Client: My target is a DUF222 domain-containing protein from Actinomycetes, possibly just one domain: MTSFAGWSAAELTALAKALHEARFAHEPNDSLVWQSPTVIDLHVAALQELERRRPRRPGSGAPSNGERWLRWRGRPEQEVVVRNLARDPELLQRCRDEGAPFVRALLRPFILEDADVDAILSQARATDRWPDGDADSDERTPAP

My starting nanobody, numbered sequentially along the chain: EVQLVESGGGLVQAGGSLRLSCVASGIASLGDYLAWYRQPPGNERDWVATIYHELTTYADSVKGRFTVSRDNAKNTLYLQMNSLEPEDTATYYCWDFWEDIWGQGTLVTVSS

Folding the sequences together gives this model.
């Protein structure tokens, strides 16, 4: 029941930036943060409120607010997500077992088409060639 | 008020190179989530490349030919464009994701 009624756009932007970095900018990601339903819900709520407040500018050729905040294709965060999934075999297997709805929930607020989900899972499998037993060290697995 | 300002556009022959620059006006610093878009004549604005911290992504049509980068000391976003083709002709815009602001654009014309 989070209300942003008294928040400025600057305060909302700072919150959204902080949550976005905490979820999507680190390798390895912290599972308590990246996957937390509470953190995800707050992140989504802040971005949705920012999008709701921004004026639409039809006819300018600029991307819509939805495309700026929600569209998965073209996001640099893809690389970080793929590598963090590759180093987390239990989560990757869960993504495969539960399928696209689970992946979409995990990666909110991004909007993923089925092809995006397939690409993420395929790339995560191709990136991680190490046996899972060798990956229990704190060292980061090198990206391809 | 903060504005983004692109520069470096011009006329270049196919196969040539250009480097575009984008700076923030006033005392503002460029943010950490920036992109280049382009608008070919008579068409909608298309995404070209994005940089977020050290991460970069590119549209398929420019991958391998264009490089986006940032010089923090100069507070400047760059787009290095190599192996230019006539299809790259467009007005190029920089965009700050978090602030949702655009520059006025710089025209690139690639002749055959």
């Amino acid at each position: 029941m989070t209300s942003f009624a008294g928040w400025s756009a600057a305060e909302l932007t700072a919150l959204a930036k902080a949550l976005h970095e905490a979820r999507f900018a680190h390798e390895p990601n912290d599972s308590l943060v990246w996957q937390s339903p509470t953190v995800i819900d707050l992140h989504v709520a802040a971005l949705q409120e920012l999008e709701r407040r921004r004026p639409r500018r039809p006819g300018s050729g600029a991307p819509s607010n939805g495309e700026r905040w929600l569209r998965w294709r073209g996001r640099p965060e893809q690389e970080v997500v793929v590598r963090n999934l590759a180093r987390d075999p239990e989560l990757l297997q869960r993504c495969r077992d539960e399928g696209a709805p689970f992946v979409r929930a995990l990666l909110r607020p991004f909007i993923l088409e089925d092809a995006d989900v397939d690409a993420i899972l395929s790339q995560a499998r191709a990136t991680d060639r190490w046996p899972d037993g060798d990956a229990d060290s704190d060292e980061r697995t090198p990206a391809p | 008020e903060v504005q983004l300002v692109e520069s470096g556009g011009g006329l270049v022959q196919a196969g040539g190179s250009l480097r575009l620059s984008c700076v923030a006006s006033g005392i503002a610093s460029l943010g950490d989530y920036l992109a280049w878009y382009r608008q070919p004549p008579g068409n909608e604005r298309d995404w070209v490349a994005t940089i977020y911290h050290e991460l970069t992504t590119y549209a398929d049509s420019v991958k391998g030919r264009f490089t986006v980068s940032r010089d923090n000391a100069k507070n400047t976003l760059y787009l290095q464009m190599n192996s230019l083709e006539p299809e790259d002709t467009a007005t190029y815009y920089c965009w700050d994701f978090w602030e949702d602001i655009w520059g006025q654009g710089t025209l690139v014309t690639v002749s055959s």

How does it sit?

Consultant: Every structure and binding outcome here is computed, and none is measured. The binder's Y33 in CDR1 and Y52 in CDR2 lie against target P76 and E77. In CDR3, W98 rests on a target helix at A16, K17 and H20, F97 meets target W69, and D100 pairs with target R54 and R68.

Client: Does W98->G in the binder enhance predicted binding?

Consultant: No, it reduces it sharply, leaving no reliable pose. Glycine has nothing to replace the broad ring covering target A16, K17 and H20, so that ring is probably an anchor.

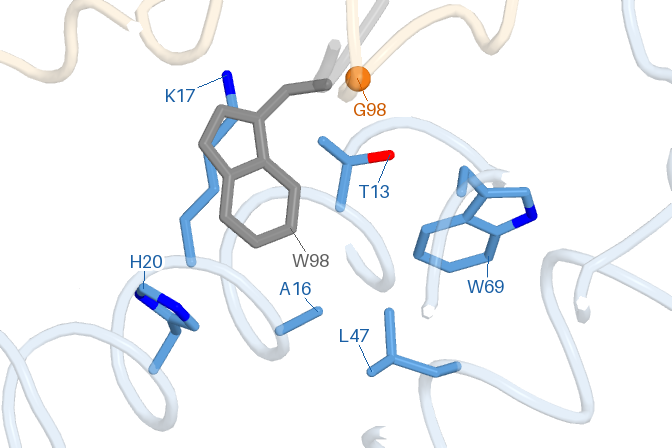
W98->G near target A16, K17 and H20, with the old side chain gray, the new orange and target residues blue. The close-ups each come from a single predicted structure, whose polar contacts are dashed; the description keeps to bonds found in a majority of the models.

Client: Does A28->G favour binding or disfavour it?

Consultant: Neither, the prediction suggests. This CDR1 position makes no lasting target contact with either residue.

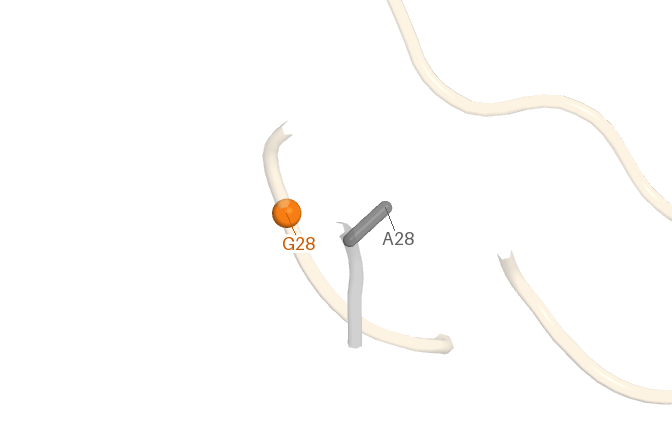
A28->G, with no target residue close enough to draw.

Client: Do F97->L and D100->P push affinity up or down?

Consultant: Down, as modelled. Leucine still meets target W69, but uncharged proline loses both salt bridges, retaining only contact with target R54. Either replacement could be responsible.

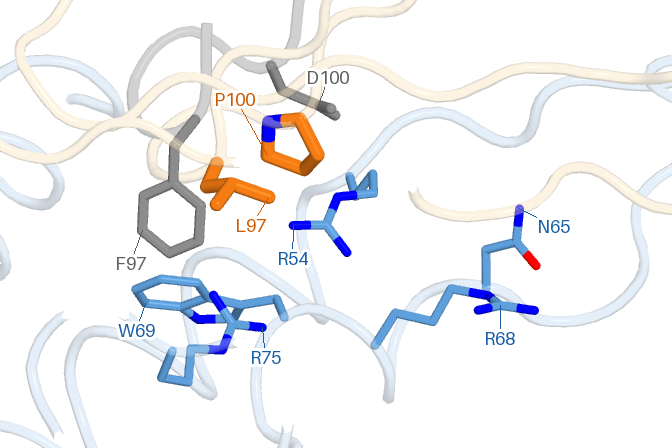
F97->L and D100->P near target R54, R68 and W69.

Client: Any binding benefit from H53->K with T57->L, both in CDR2?

Consultant: None, the pair is a predicted liability. Lysine gains a salt bridge to target E21, which histidine only grazes. Leucine lies against target R75 and P76 but lacks threonine's hydrogen bond to the G74 backbone. Binder Y52 also loses target H20 and E77, so the losses may outweigh the new bridge.

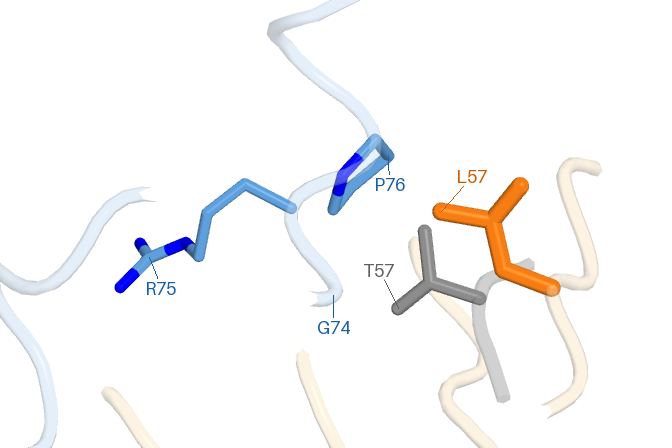
T57->L near target G74, R75 and P76.

Client: Does the Y52->W, H53->R variant enhance binding?

Consultant: Yes, predicted binding improves, and this becomes the reference, the design to beat. Tryptophan keeps tyrosine's contacts with target H20, A25, P76 and E77 and also reaches F24. Arginine bridges to target E21 and rests on A25. Wider coverage and charge pairing may both contribute.

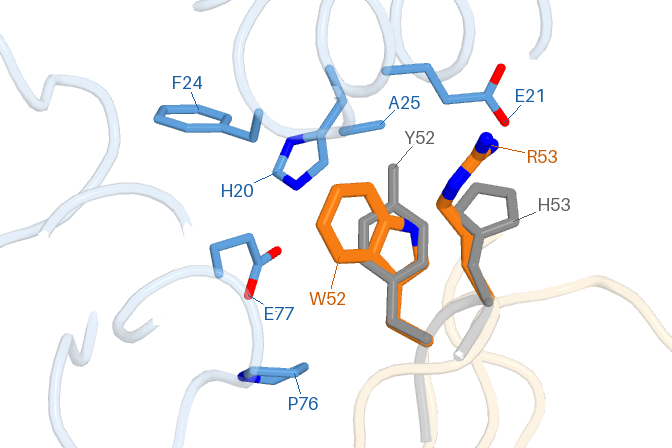
Y52->W and H53->R near target H20, E21, F24 and A25.

Client: Do W52->Y and L55->G favour binding or disfavour it?

Consultant: They disfavour it in the prediction. The smaller ring gives up target F24 and A25, and glycine loses leucine's contact with P76. Both plausibly leave nonpolar surface uncovered.

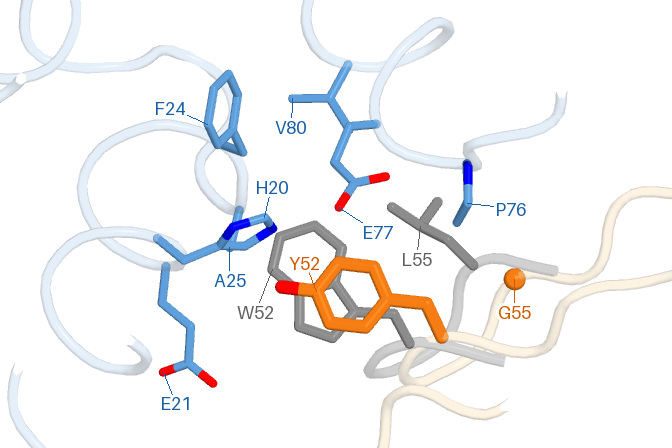
W52->Y and L55->G near target F24, A25 and P76.

Client: Would you expect R53->A with W98->H to move affinity up or down?

Consultant: Far down, with no dependable pose predicted. Alanine cannot pair with target E21, and histidine offers the A16, K17 and H20 patch a smaller, more polar ring. Their shares cannot be separated.

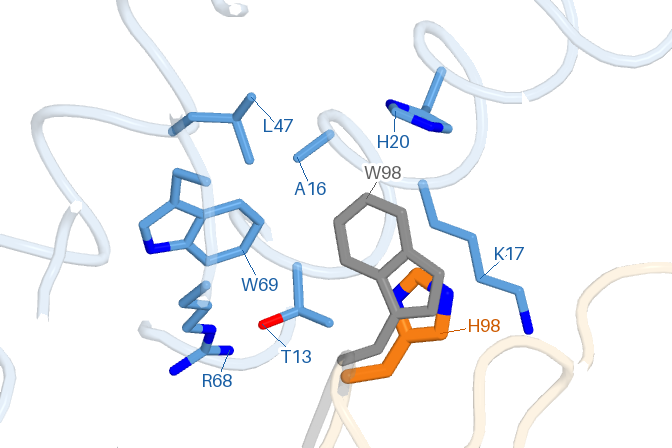
W98->H, laid onto the earlier design's pose, near target A16, K17 and H20.

Client: Any benefit from D100->G?

Consultant: No predicted benefit or harm, so the reference stays. Glycine only brushes target R54, and both salt bridges go. They seem dispensable here, perhaps because exposure to water weakens such pairs.

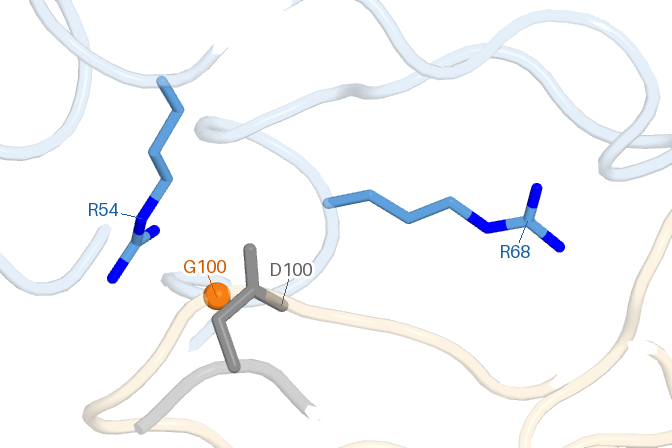
D100->G near target R54 and R68.

Client: Does W95->Y enhance binding?

Consultant: Yes, as modelled, and it is the new reference. This CDR3 position moves from target R68 to P63, while binder Y33 gains target W69. The smaller ring may let its neighbours settle closer.

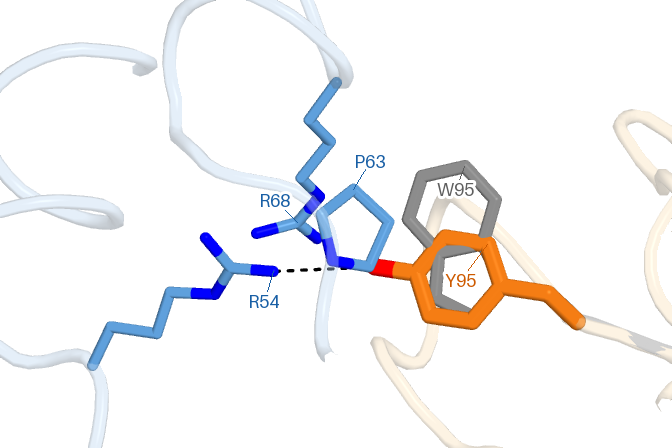
W95->Y near target R54, P63 and R68.

Client: Are W52->F and F97->D favourable or unfavourable?

Consultant: Strongly unfavourable, by prediction. Phenylalanine at 52 loses target F24 and P76. Aspartate bridges to target R75 but gives up W69 and the backbone hydrogen bond to R68, and binder Y33 loses W69 too. One new charge pair apparently cannot cover those losses.

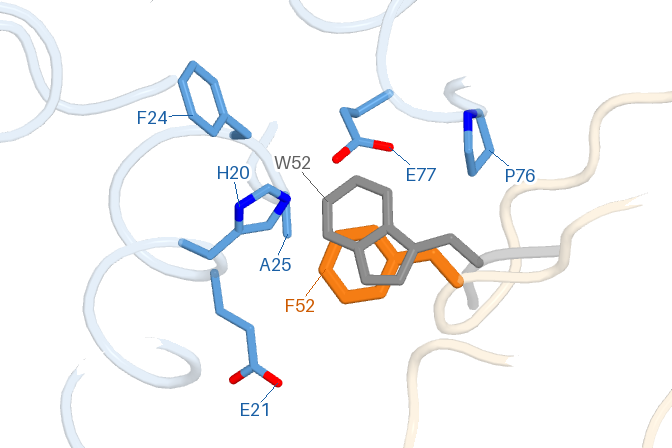
W52->F near target F24, A25 and P76.

Client: What is your view of F97->L with D100->E: affinity up or down?

Consultant: Far down, as computed. Leucine loses target R68 and W69, only skimming R75, and binder Y33 again leaves W69. Glutamate bridges to target R54 alone. Since glycine is tolerated at 100, I suspect position 97, though neither change is isolated.

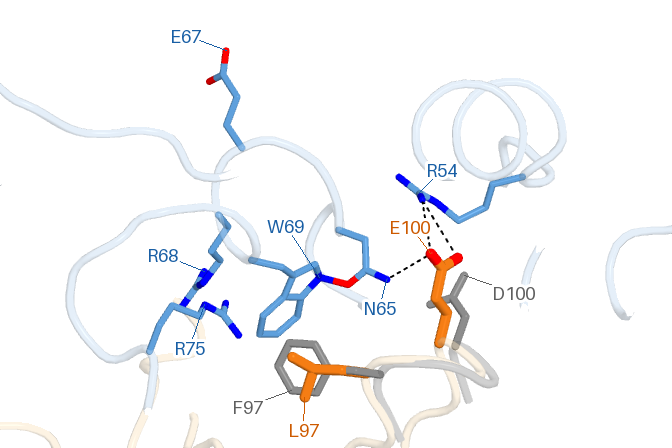
F97->L and D100->E near target R54, R68 and W69.

Client: Any benefit from Y33->F with W98->S?

Consultant: None, they are a severe predicted liability, and no credible pose emerges. Phenylalanine lacks the hydroxyl for hydrogen bonding to target R75 and E77. Serine cannot fill tryptophan's site, which in the reference includes target T13, L47 and W69 as well.

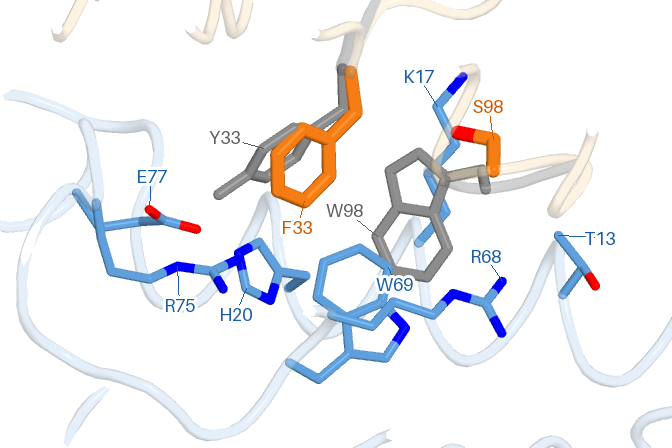
Y33->F and W98->S, laid onto the earlier design's pose, near target H20, W69, R75 and E77.

Client: Does Y33->V alone enhance binding?

Consultant: No, predicted binding falls steeply and the pose shifts. Valine hardly reaches target W69 and R75, losing the P76 contact and the hydrogen bonds to R75 and E77. Tyrosine's length and polar tip probably help position the binder.

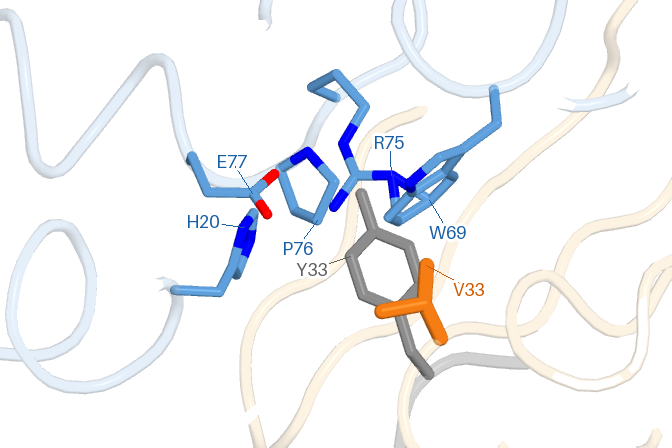
Y33->V near target W69, R75, P76 and E77.

Client: Do R53->L and D100->N favour binding or disfavour it?

Consultant: They disfavour it heavily, in a shifted predicted pose. Leucine trades the target E21 salt bridge for contact with T13. Asparagine leaves target R54 and R68 for the backbone of R71 and R73. Given the tolerance for glycine at 100, losing a polar partner for E21 is the likelier cause.

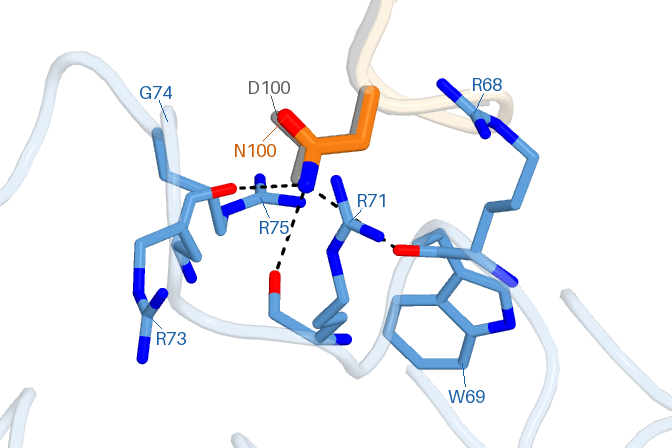
D100->N near target R71 and R73, with the old binder laid onto the new pose.

Client: Do R53->H, E54->G and F97->E together send affinity up or down?

Consultant: Up, in the prediction, and all three carry into the reference. Histidine replaces the salt bridge to target E21 with a hydrogen bond, and binder W52 adds another. Position 54 has no stable contact either way. Glutamate keeps target W69 and the backbone bond to R68 while bridging to R75. Its extra length may allow what aspartate does not, but no single replacement can take the credit.

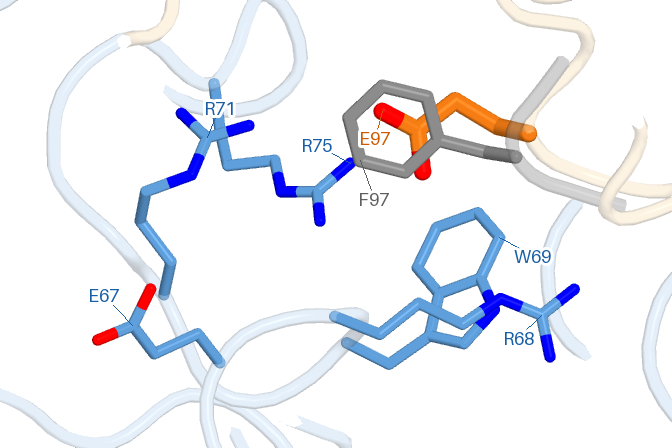
F97->E near target R68, W69 and R75.

Client: Any benefit from Y33->I?

Consultant: None, it is a predicted liability. Isoleucine keeps target W69 but loses P76 and the hydrogen bonds to R75 and E77. Nonpolar bulk alone seems insufficient here.

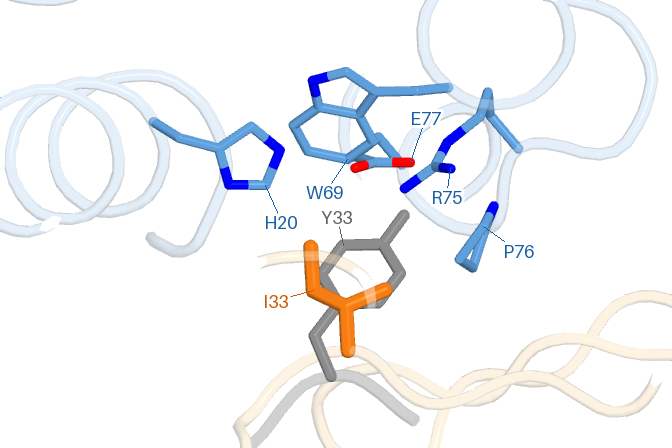
Y33->I near target W69, R75, P76 and E77.

Client: Does Y58->F enhance binding?

Consultant: No, predicted binding is essentially unaltered. Neither ring at this CDR2 position holds a steady target contact, so the hydroxyl has little to offer.

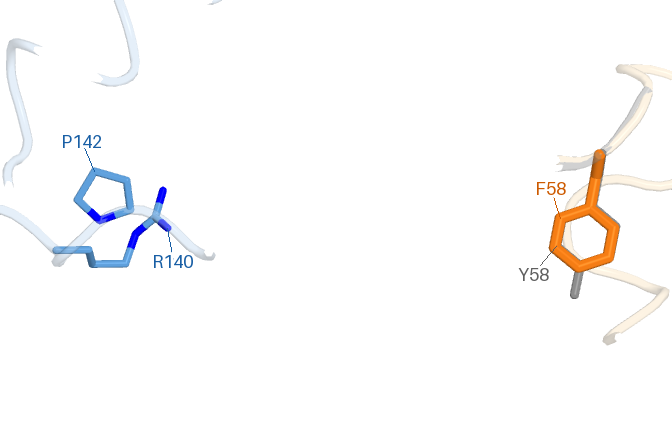
Y58->F with target R140 and P142.

Client: Does T50->V favour binding or disfavour it?

Consultant: Neither, it seems from the prediction, so the reference stands. The similarly shaped residues both rest on target P76 from CDR2. Binder W47 gains target R73 and E97 bridges to target R71, without evident benefit.

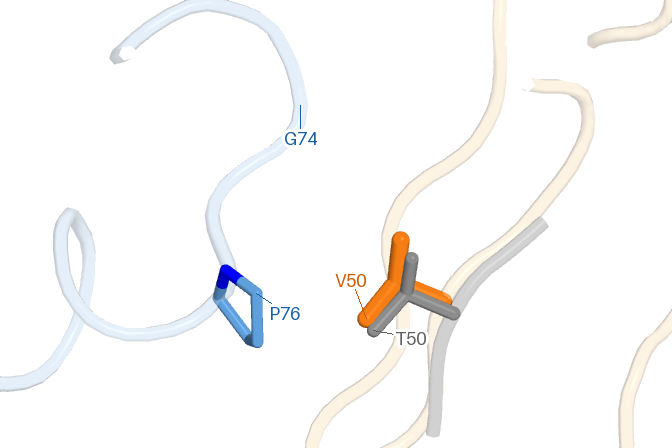
T50->V near target G74 and P76.

Client: Which design comes out best?

Consultant: The one carrying Y52->W, E54->G, W95->Y and F97->E, with histidine restored at 53. It is predicted to bind far better than the start, with a confidently modelled interface: EVQLVESGGGLVQAGGSLRLSCVASGIASLGDYLAWYRQPPGNERDWVATIWHGLTTYADSVKGRFTVSRDNAKNTLYLQMNSLEPEDTATYYCYDEWEDIWGQGTLVTVSS

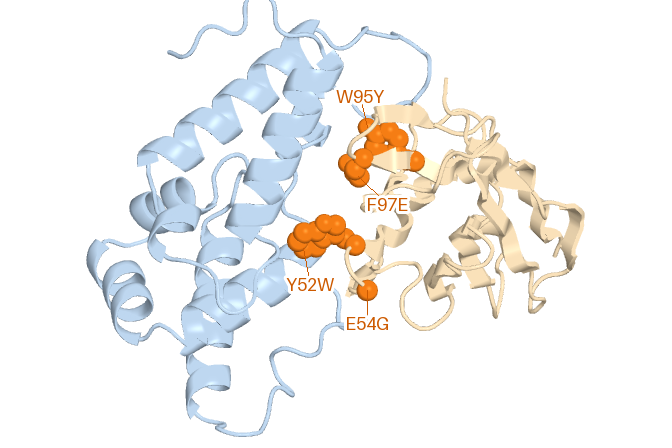
The final complex, target pale blue and binder pale orange, with side chains that differ from the start as orange spheres.

Client: What does this target want from a binder?

Consultant: The predictions favour tryptophan at 98 against the target helix from T13 to H20, tyrosine at 33 bonding to target R75 and E77, and tryptophan at 52 spanning target F24, A25, P76 and E77. Tyrosine is preferred over tryptophan at 95.

From combined replacements, they more tentatively favour histidine or arginine at 53 for target E21, and a residue at 97 that keeps target W69 and the backbone bond to R68, as glutamate does while also pairing with R75. L55 and T57 are worth retaining beside target P76 and G74.

Positions 28, 50, 58 and 100 tolerate the single replacements tried. Avoid shrinking 98 or 52, putting aliphatic residues at 33, or buying a salt bridge at the cost of existing packing and hydrogen bonds.